Researcher: A small protein binding along exposed strands has to pair with their backbone while accommodating a mix of acidic, polar and nonpolar side chains, all in competition with water. That is the problem on this cupin from Bifidobacterium.

The target sequence is: MADETTKTTNETTQPAQPQPARHQCRCGGGHGKCRRDAEGHAITVEPHLGYVADLAALIDIQEEATVSRTVLREDGLRAVLFAFDKDQALSEHTAAMPVTIQVLEGRLRIGGGEREVELTAGGIVYLSARLPHTVYALEPSKMLLQMFDNRG

The starting minibinder, of 70 residues, is: QPRRYRIVVTRPDGTFTIYGPFPPDPNDPSGLTVVADILFDGRRVRVRARADPGDDLPAARLNYDDVLAQ

How do they meet?

Modeller: Every structure and binding effect here is computed, not measured. I will mark target residues as such; all others belong to the binder. Its second strand makes backbone hydrogen bonds from F16 to target S68 and from I18 to target T66, while Y19 rests on target A65. On the other strands, R6 hydrogen-bonds to target S91, L39 lies against target E63, and R44 forms a salt bridge with target E64. This design begins as the current lead, and each variant is built on and compared with whichever design holds that place.

Researcher: Besides its backbone bond, I18 leans against target T66. Does I18V bring about stronger binding than the current lead's?

Modeller: No, predicted binding weakens. The variant has no reliable pose, so losing a methyl group's worth of packing is only a possible explanation.

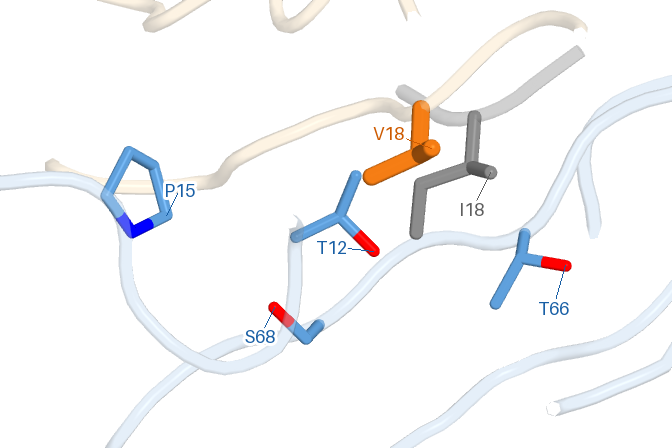
I18V near target T66 and S68, with the old side chain gray, the new one orange and target residues blue. Here and below, any dashes link polar atoms that lie close in one sampled model; the text goes by what most predictions agree on, which may be fewer bonds.

Researcher: On the same strand, T15 grazes target V67, S68 and R69, and T17 grazes target A65, T66 and V67. What happens when the binder carries T15Q and T17V?

Modeller: Predicted binding improves, and this becomes the current lead. Q15 settles against target V67 and R69, and V17 against target Q62 and V67. The pose shifts and R6 loses its bond to target S91. Closer packing may outweigh that loss, though neither substitution can be credited alone.

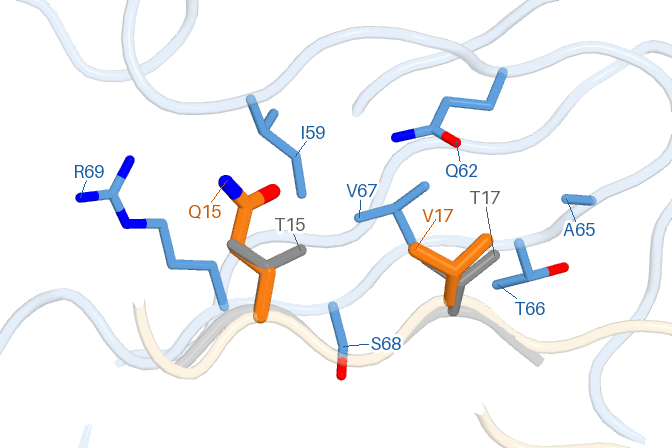
T15Q and T17V beside target Q62, V67 and R69.

Researcher: What does I18T do to binding, at that isoleucine against target T66?

Modeller: It strengthens modelled binding and is carried forward. In a shifted pose, T18 keeps the backbone bond but gives up the packing. Similarly sized valine fared worse in the earlier background, so the hydroxyl may suit this polar neighborhood, although no new contact shows that.

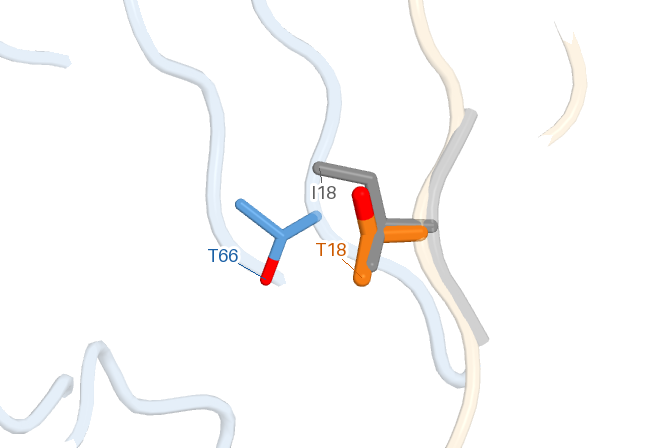
I18T beside target T66.

Researcher: R44, on the fourth strand, pairs with target E64. Should R44N be considered a gain-of-binding variant?

Modeller: No, it is predicted to lose a great deal of binding. The pose moves and N44 makes no lasting contact. Short, neutral asparagine presumably lacks the reach and charge to engage the carboxylate.

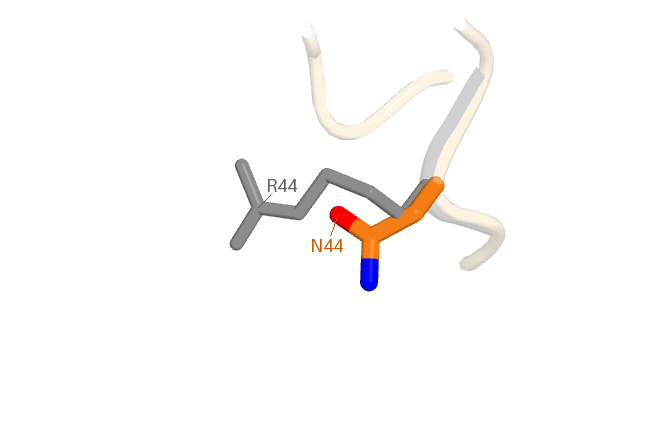
R44N, with the old binder laid onto the new pose.

Researcher: Q15 contacts target V67 and R69, V17 contacts target Q62 and V67, and Y19 contacts target A65. Do Q15L, V17H and Y19W together bring stronger binding?

Modeller: No, predicted binding weakens sharply. No trustworthy pose emerges, so the contacts cannot explain the loss or assign it to one substitution.

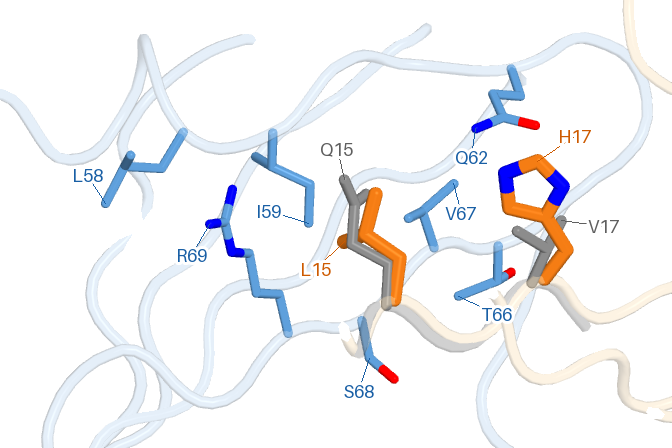
Q15L and V17H laid onto the earlier pose, near target Q62, V67 and R69.

Researcher: R6, on the first strand, now only brushes target A89 and S91. Q15 lies against target V67 and R69, and F16 pairs with target S68. What happens with R6N, Q15T and F16Q?

Modeller: Binding is expected to improve, and all three enter the current lead. N6 hydrogen-bonds to the backbone of target A89 and S91, and to that serine's side chain. Q16 keeps the backbone pairing, while T15 and V17 sit more loosely. As the pose shifts, R3 bonds to the backbone of target E92, T18 meets target L90, and P21 meets target A89. A compact amide at position 6 may let this second stretch of target approach, but its contribution is not isolated.

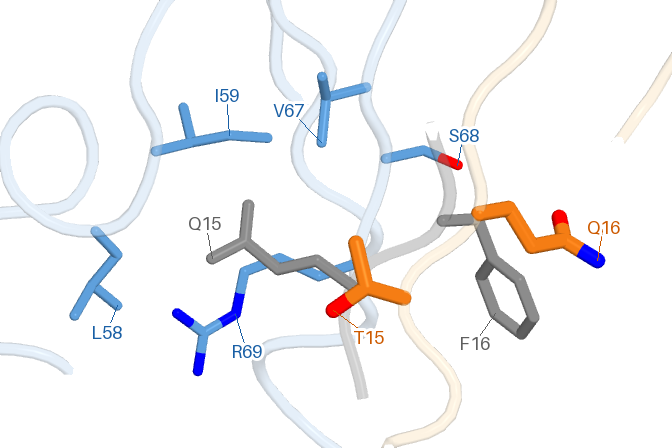
F16Q and Q15T near target V67, S68 and R69.

Researcher: Y19 still rests on target A65. What does Y19R do to binding?

Modeller: It weakens computed binding. R19 keeps that contact and bonds to the backbone of target E63, and V17 regains its packing. However, the pose shifts, and R3 and N6 lose their bonds to the target backbone. The local gains apparently cost more elsewhere.

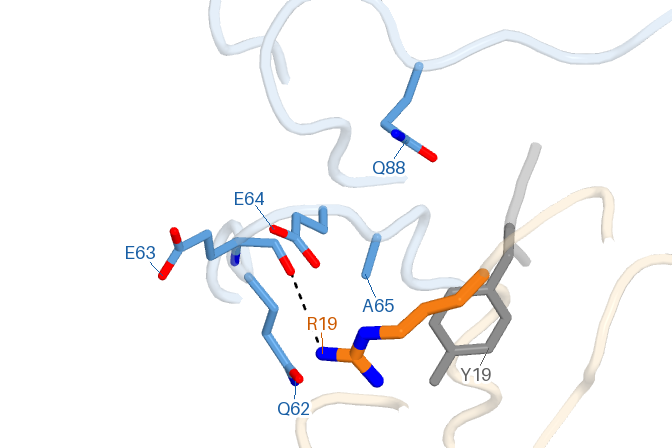
Y19R near target Q62, E63, E64 and A65.

Researcher: Q16 pairs with the backbone of target S68. Should Q16V count as a gain-of-binding variant?

Modeller: No, the predicted effect is neutral, so Q16 stays. Valine makes the same bond, which needs only main-chain atoms, and that probably explains the tolerance.

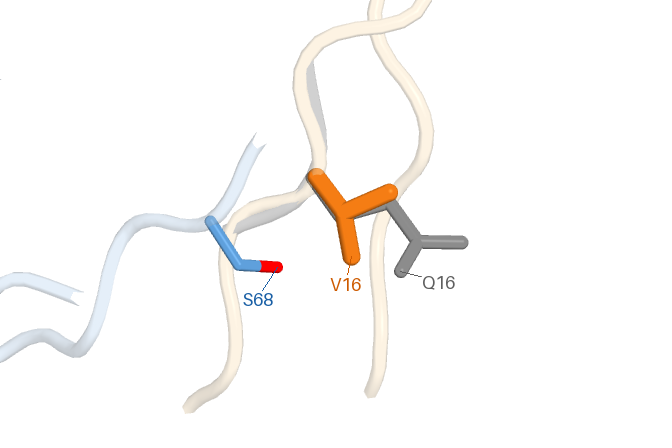
Q16V beside target S68, with the old binder laid onto the new pose.

Researcher: L39, on the third strand, lies against target E63 and E64. Does L39N give stronger binding?

Modeller: No, modelled binding weakens. N39 retains only the contact with target E64. Glutamate has nonpolar methylene groups beneath its charged tip, and leucine may cover these better than an amide does.

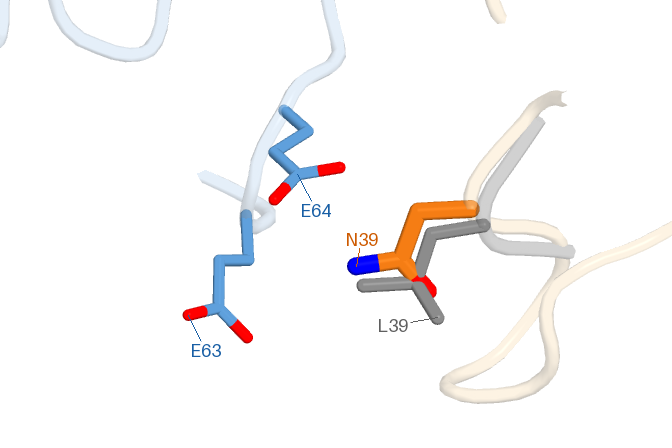
L39N beside target E63 and E64.

Researcher: In the loops, G20 skims target Q88 and A89, and D56 shares a backbone hydrogen bond with target T94. What happens with G20D and D56Q?

Modeller: Predicted binding deteriorates greatly. D20 gains a hydrogen bond to target Q88, but Q56 disengages, N6 loses its bonds to the target backbone, and T18 leaves target L90. Either substitution could disturb the loop shapes that support these contacts.

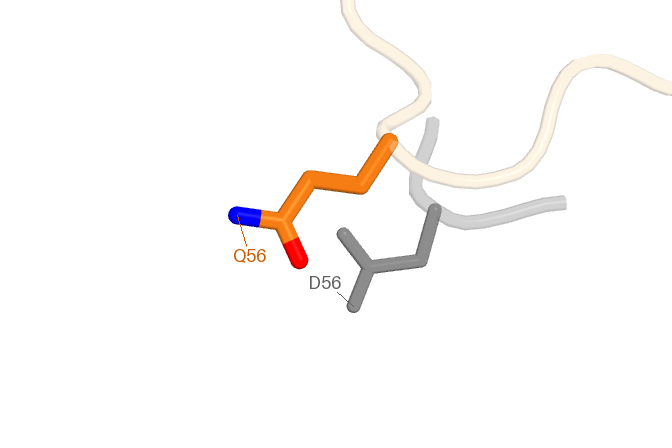
D56Q, with the old binder laid onto the new pose.

Researcher: Q16 pairs with target S68, L39 covers target E63 and E64, and loop residue P58 touches target H93. What do Q16Y, L39R and P58Y do?

Modeller: They weaken predicted binding. Y16 keeps the backbone bond, and R39 keeps the packing while adding a salt bridge to target E63. Yet the binder adopts a different pose, with Y58 making no stable contact. Losing proline's rigidity may matter, though the three effects cannot be separated.

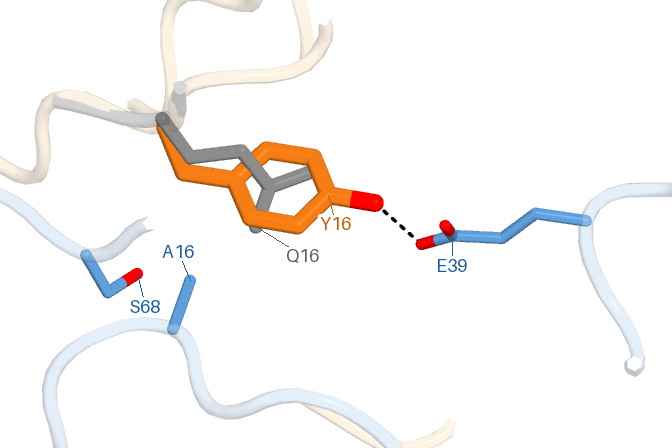
Q16Y near target A16, E39 and S68, with the old binder laid onto the new pose.

Researcher: With Q16 bonded to target S68 and R44 to target E64, should Q16H plus R44K be considered a gain-of-binding variant?

Modeller: No, it is expected to lose binding. H16 preserves the backbone bond, but K44 holds no salt bridge. That suggests positive charge alone is insufficient, and that arginine's longer reach and forked tip matter.

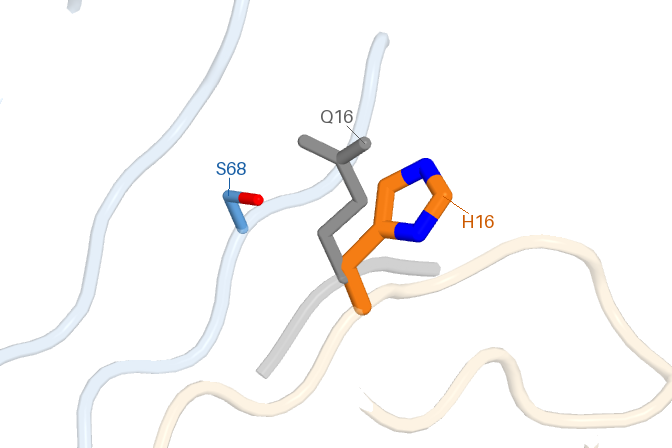
Q16H beside target S68.

Researcher: Does Q16E alone, at that backbone pairing with target S68, bring stronger binding?

Modeller: No, predicted binding roughly matches the current lead, which keeps Q16. The bond persists with glutamate, again suggesting that this side chain matters little.

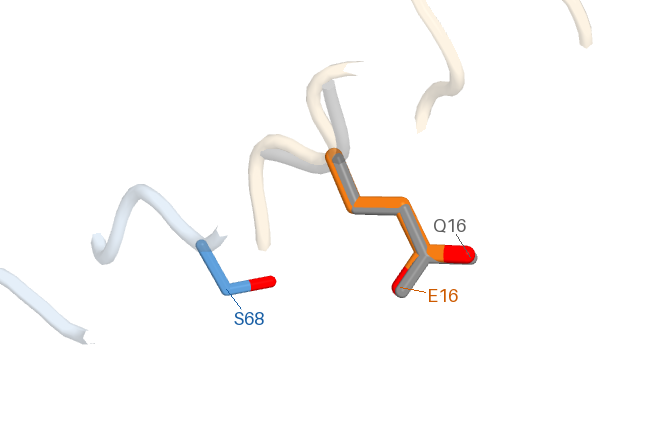
Q16E beside target S68.

Researcher: Loop residue R3 bonds to the backbone of target E92, and N6 to target A89 and S91. What happens when the binder carries R3K and N6F?

Modeller: Binding is predicted to deteriorate. Neither new residue holds on to the target, and T18 and P21 lose their packing as the pose shifts. Phenylalanine has no polar group to replace asparagine's bonds, although the shorter lysine may contribute too.

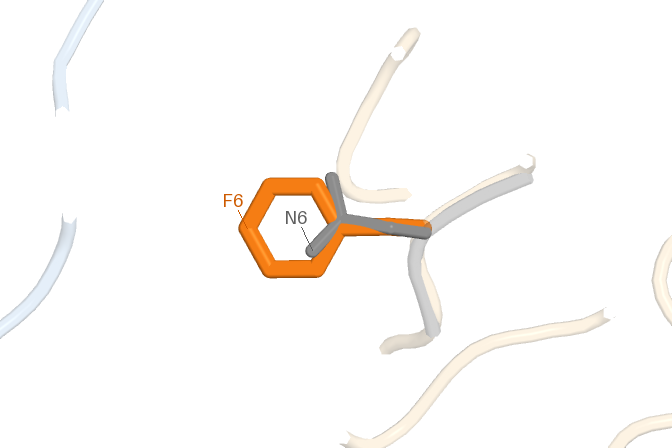
N6F, with the old binder laid onto the new pose.

Researcher: Take those same two bonding residues, plus T10, which sits on the first strand without a regular target partner. What do R3Q, N6R and T10S do?

Modeller: They weaken computed binding. Q3 and S10 have no lasting contacts, and R6 only grazes target A89 and S91. The shifted pose restores packing at V17 but removes it at T18 and P21. The lost hydrogen bonds at positions 3 and 6 are again a plausible cause.

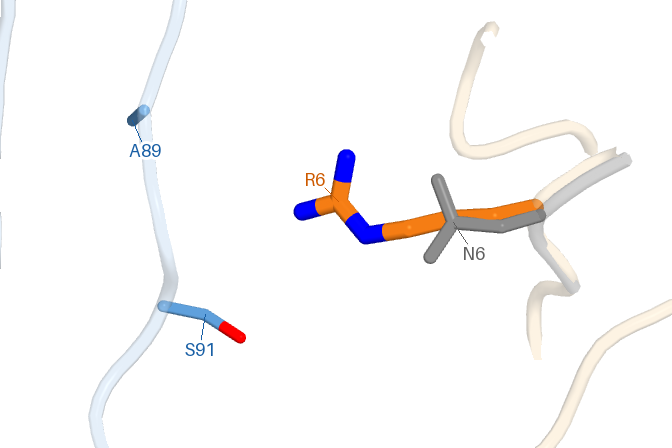
N6R near target A89 and S91, with the old binder laid onto the new pose.

Researcher: R11, on the first strand, brushes target Q62, while R44 bridges to target E64. Is R11G with R44W a gain-of-binding variant?

Modeller: No, the predicted loss is large. G11 is out of steady contact and W44 hardly reaches target E64. The pose shifts, and R3 and N6 lose their bonds to the target backbone. The missing salt bridge fits the other results at position 44, though glycine might also loosen its strand.

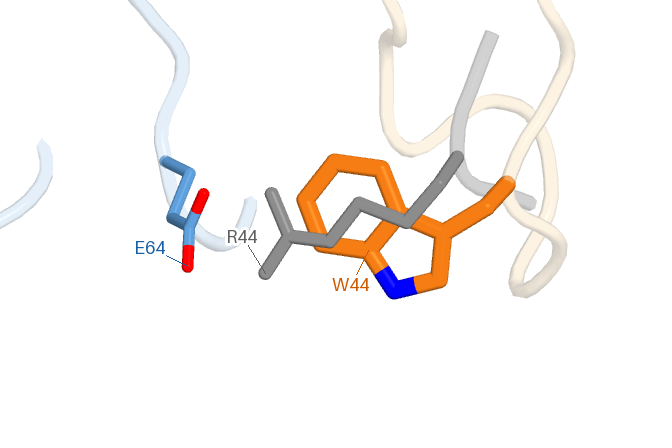
R44W beside target E64.

Researcher: N6 bonds to target A89 and S91. Does N6H bring stronger binding than the current lead's?

Modeller: Yes, stronger binding is predicted, and this becomes the current lead. H6 bonds to both backbone and side chain of target S91. Y19 gains a hydrogen bond to target Q62, and L57 settles on target L90. The bonds to target A89 and E92 go, as does the packing of T18 on target L90 and P21 on target A89. Histidine's polar ring may preserve the hold on the serine while allowing a better fit elsewhere.

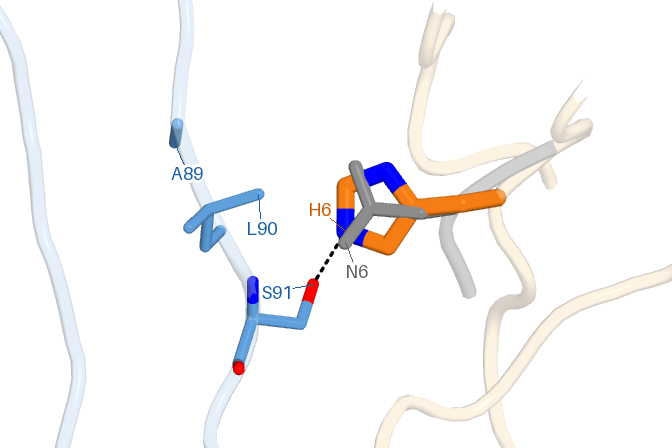
N6H beside target A89, L90 and S91.

Researcher: D13, in a loop, and G14, on the second strand, have no steady partners, while loop residue L57 lies against target L90 and H93. What happens with D13S, G14T and L57S?

Modeller: Predicted binding deteriorates severely, and the binder cannot be placed with confidence. Losing leucine's nonpolar surface or glycine's flexibility could be responsible, but both ideas are conjecture.

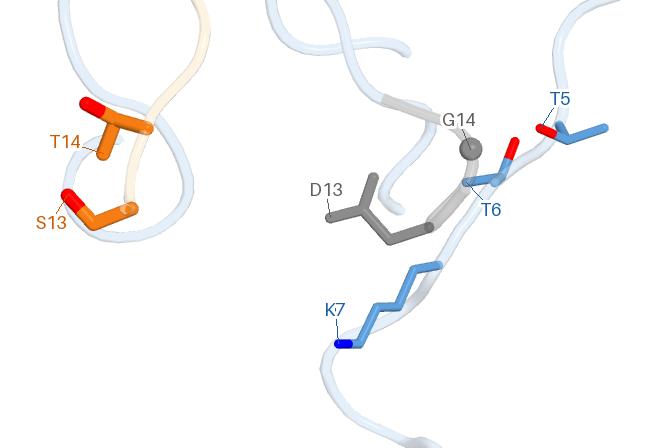
D13S and G14T laid onto the earlier pose, near target T5, T6 and K7.

Researcher: V17 lightly touches target Q62, A65, T66 and V67, while Y19 bonds to target Q62 and rests on target A65. What do V17W and Y19I do?

Modeller: Nothing notable; predicted binding holds steady, and neither is kept. W17 presses against target Q62, A65 and V67, I19 stays on target A65, and T15 closes on target V67 and R69. The hydrogen bonds from Y19 and R11 to target Q62 disappear, perhaps offsetting the added packing.

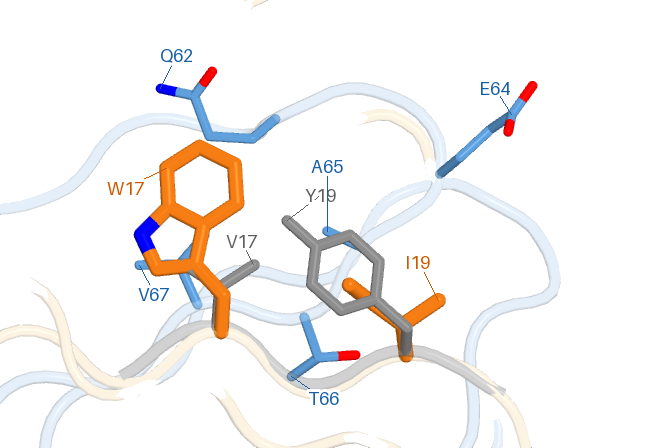
V17W and Y19I near target Q62, A65 and V67.

Researcher: Which design is best overall?

Modeller: The N6H variant, which is predicted to bind far better than the start. Relative to that sequence, it carries R6H, F16Q, T17V and I18T.

Its sequence is: QPRRYHIVVTRPDGTQVTYGPFPPDPNDPSGLTVVADILFDGRRVRVRARADPGDDLPAARLNYDDVLAQ

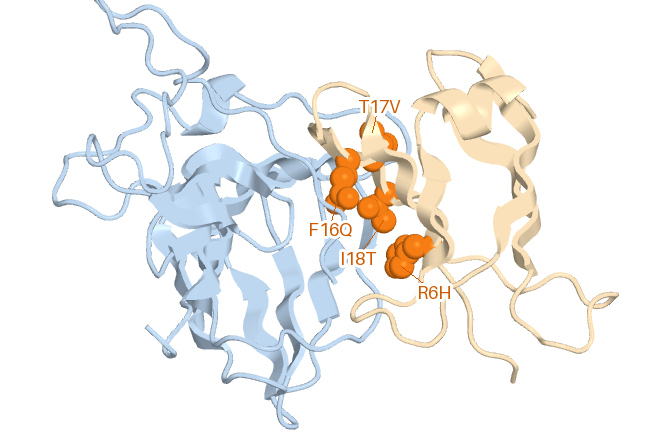
The whole final complex, with the target pale blue, the binder pale orange and side chains that differ from the start as orange spheres.

Researcher: What does this target want from a binder?

Modeller: The predictions favor a strand paired with target S68 and T66 through positions 16 and 18, as in the confidently modelled final interface. Position 16 accepts glutamine, valine or glutamate about equally, while position 18 does best with threonine among the residues tried.

Around that strand, they favor arginine at 44 for target E64, and a compact hydrogen-bonding residue at 6 for target S91, with histidine ahead of asparagine. Leucine suits position 39, against target E63. Y19 and R11 bond to target Q62, and L57 covers target L90 and H93, although positions 11 and 57 never change in isolation.

They argue most strongly against replacing R44, and also against phenylalanine or arginine at 6 and the combined loop substitutions, though those results come from grouped changes. A new hydrogen bond or salt bridge is not enough in itself, since several variants gain one while losing contacts elsewhere, and their predicted binding falls.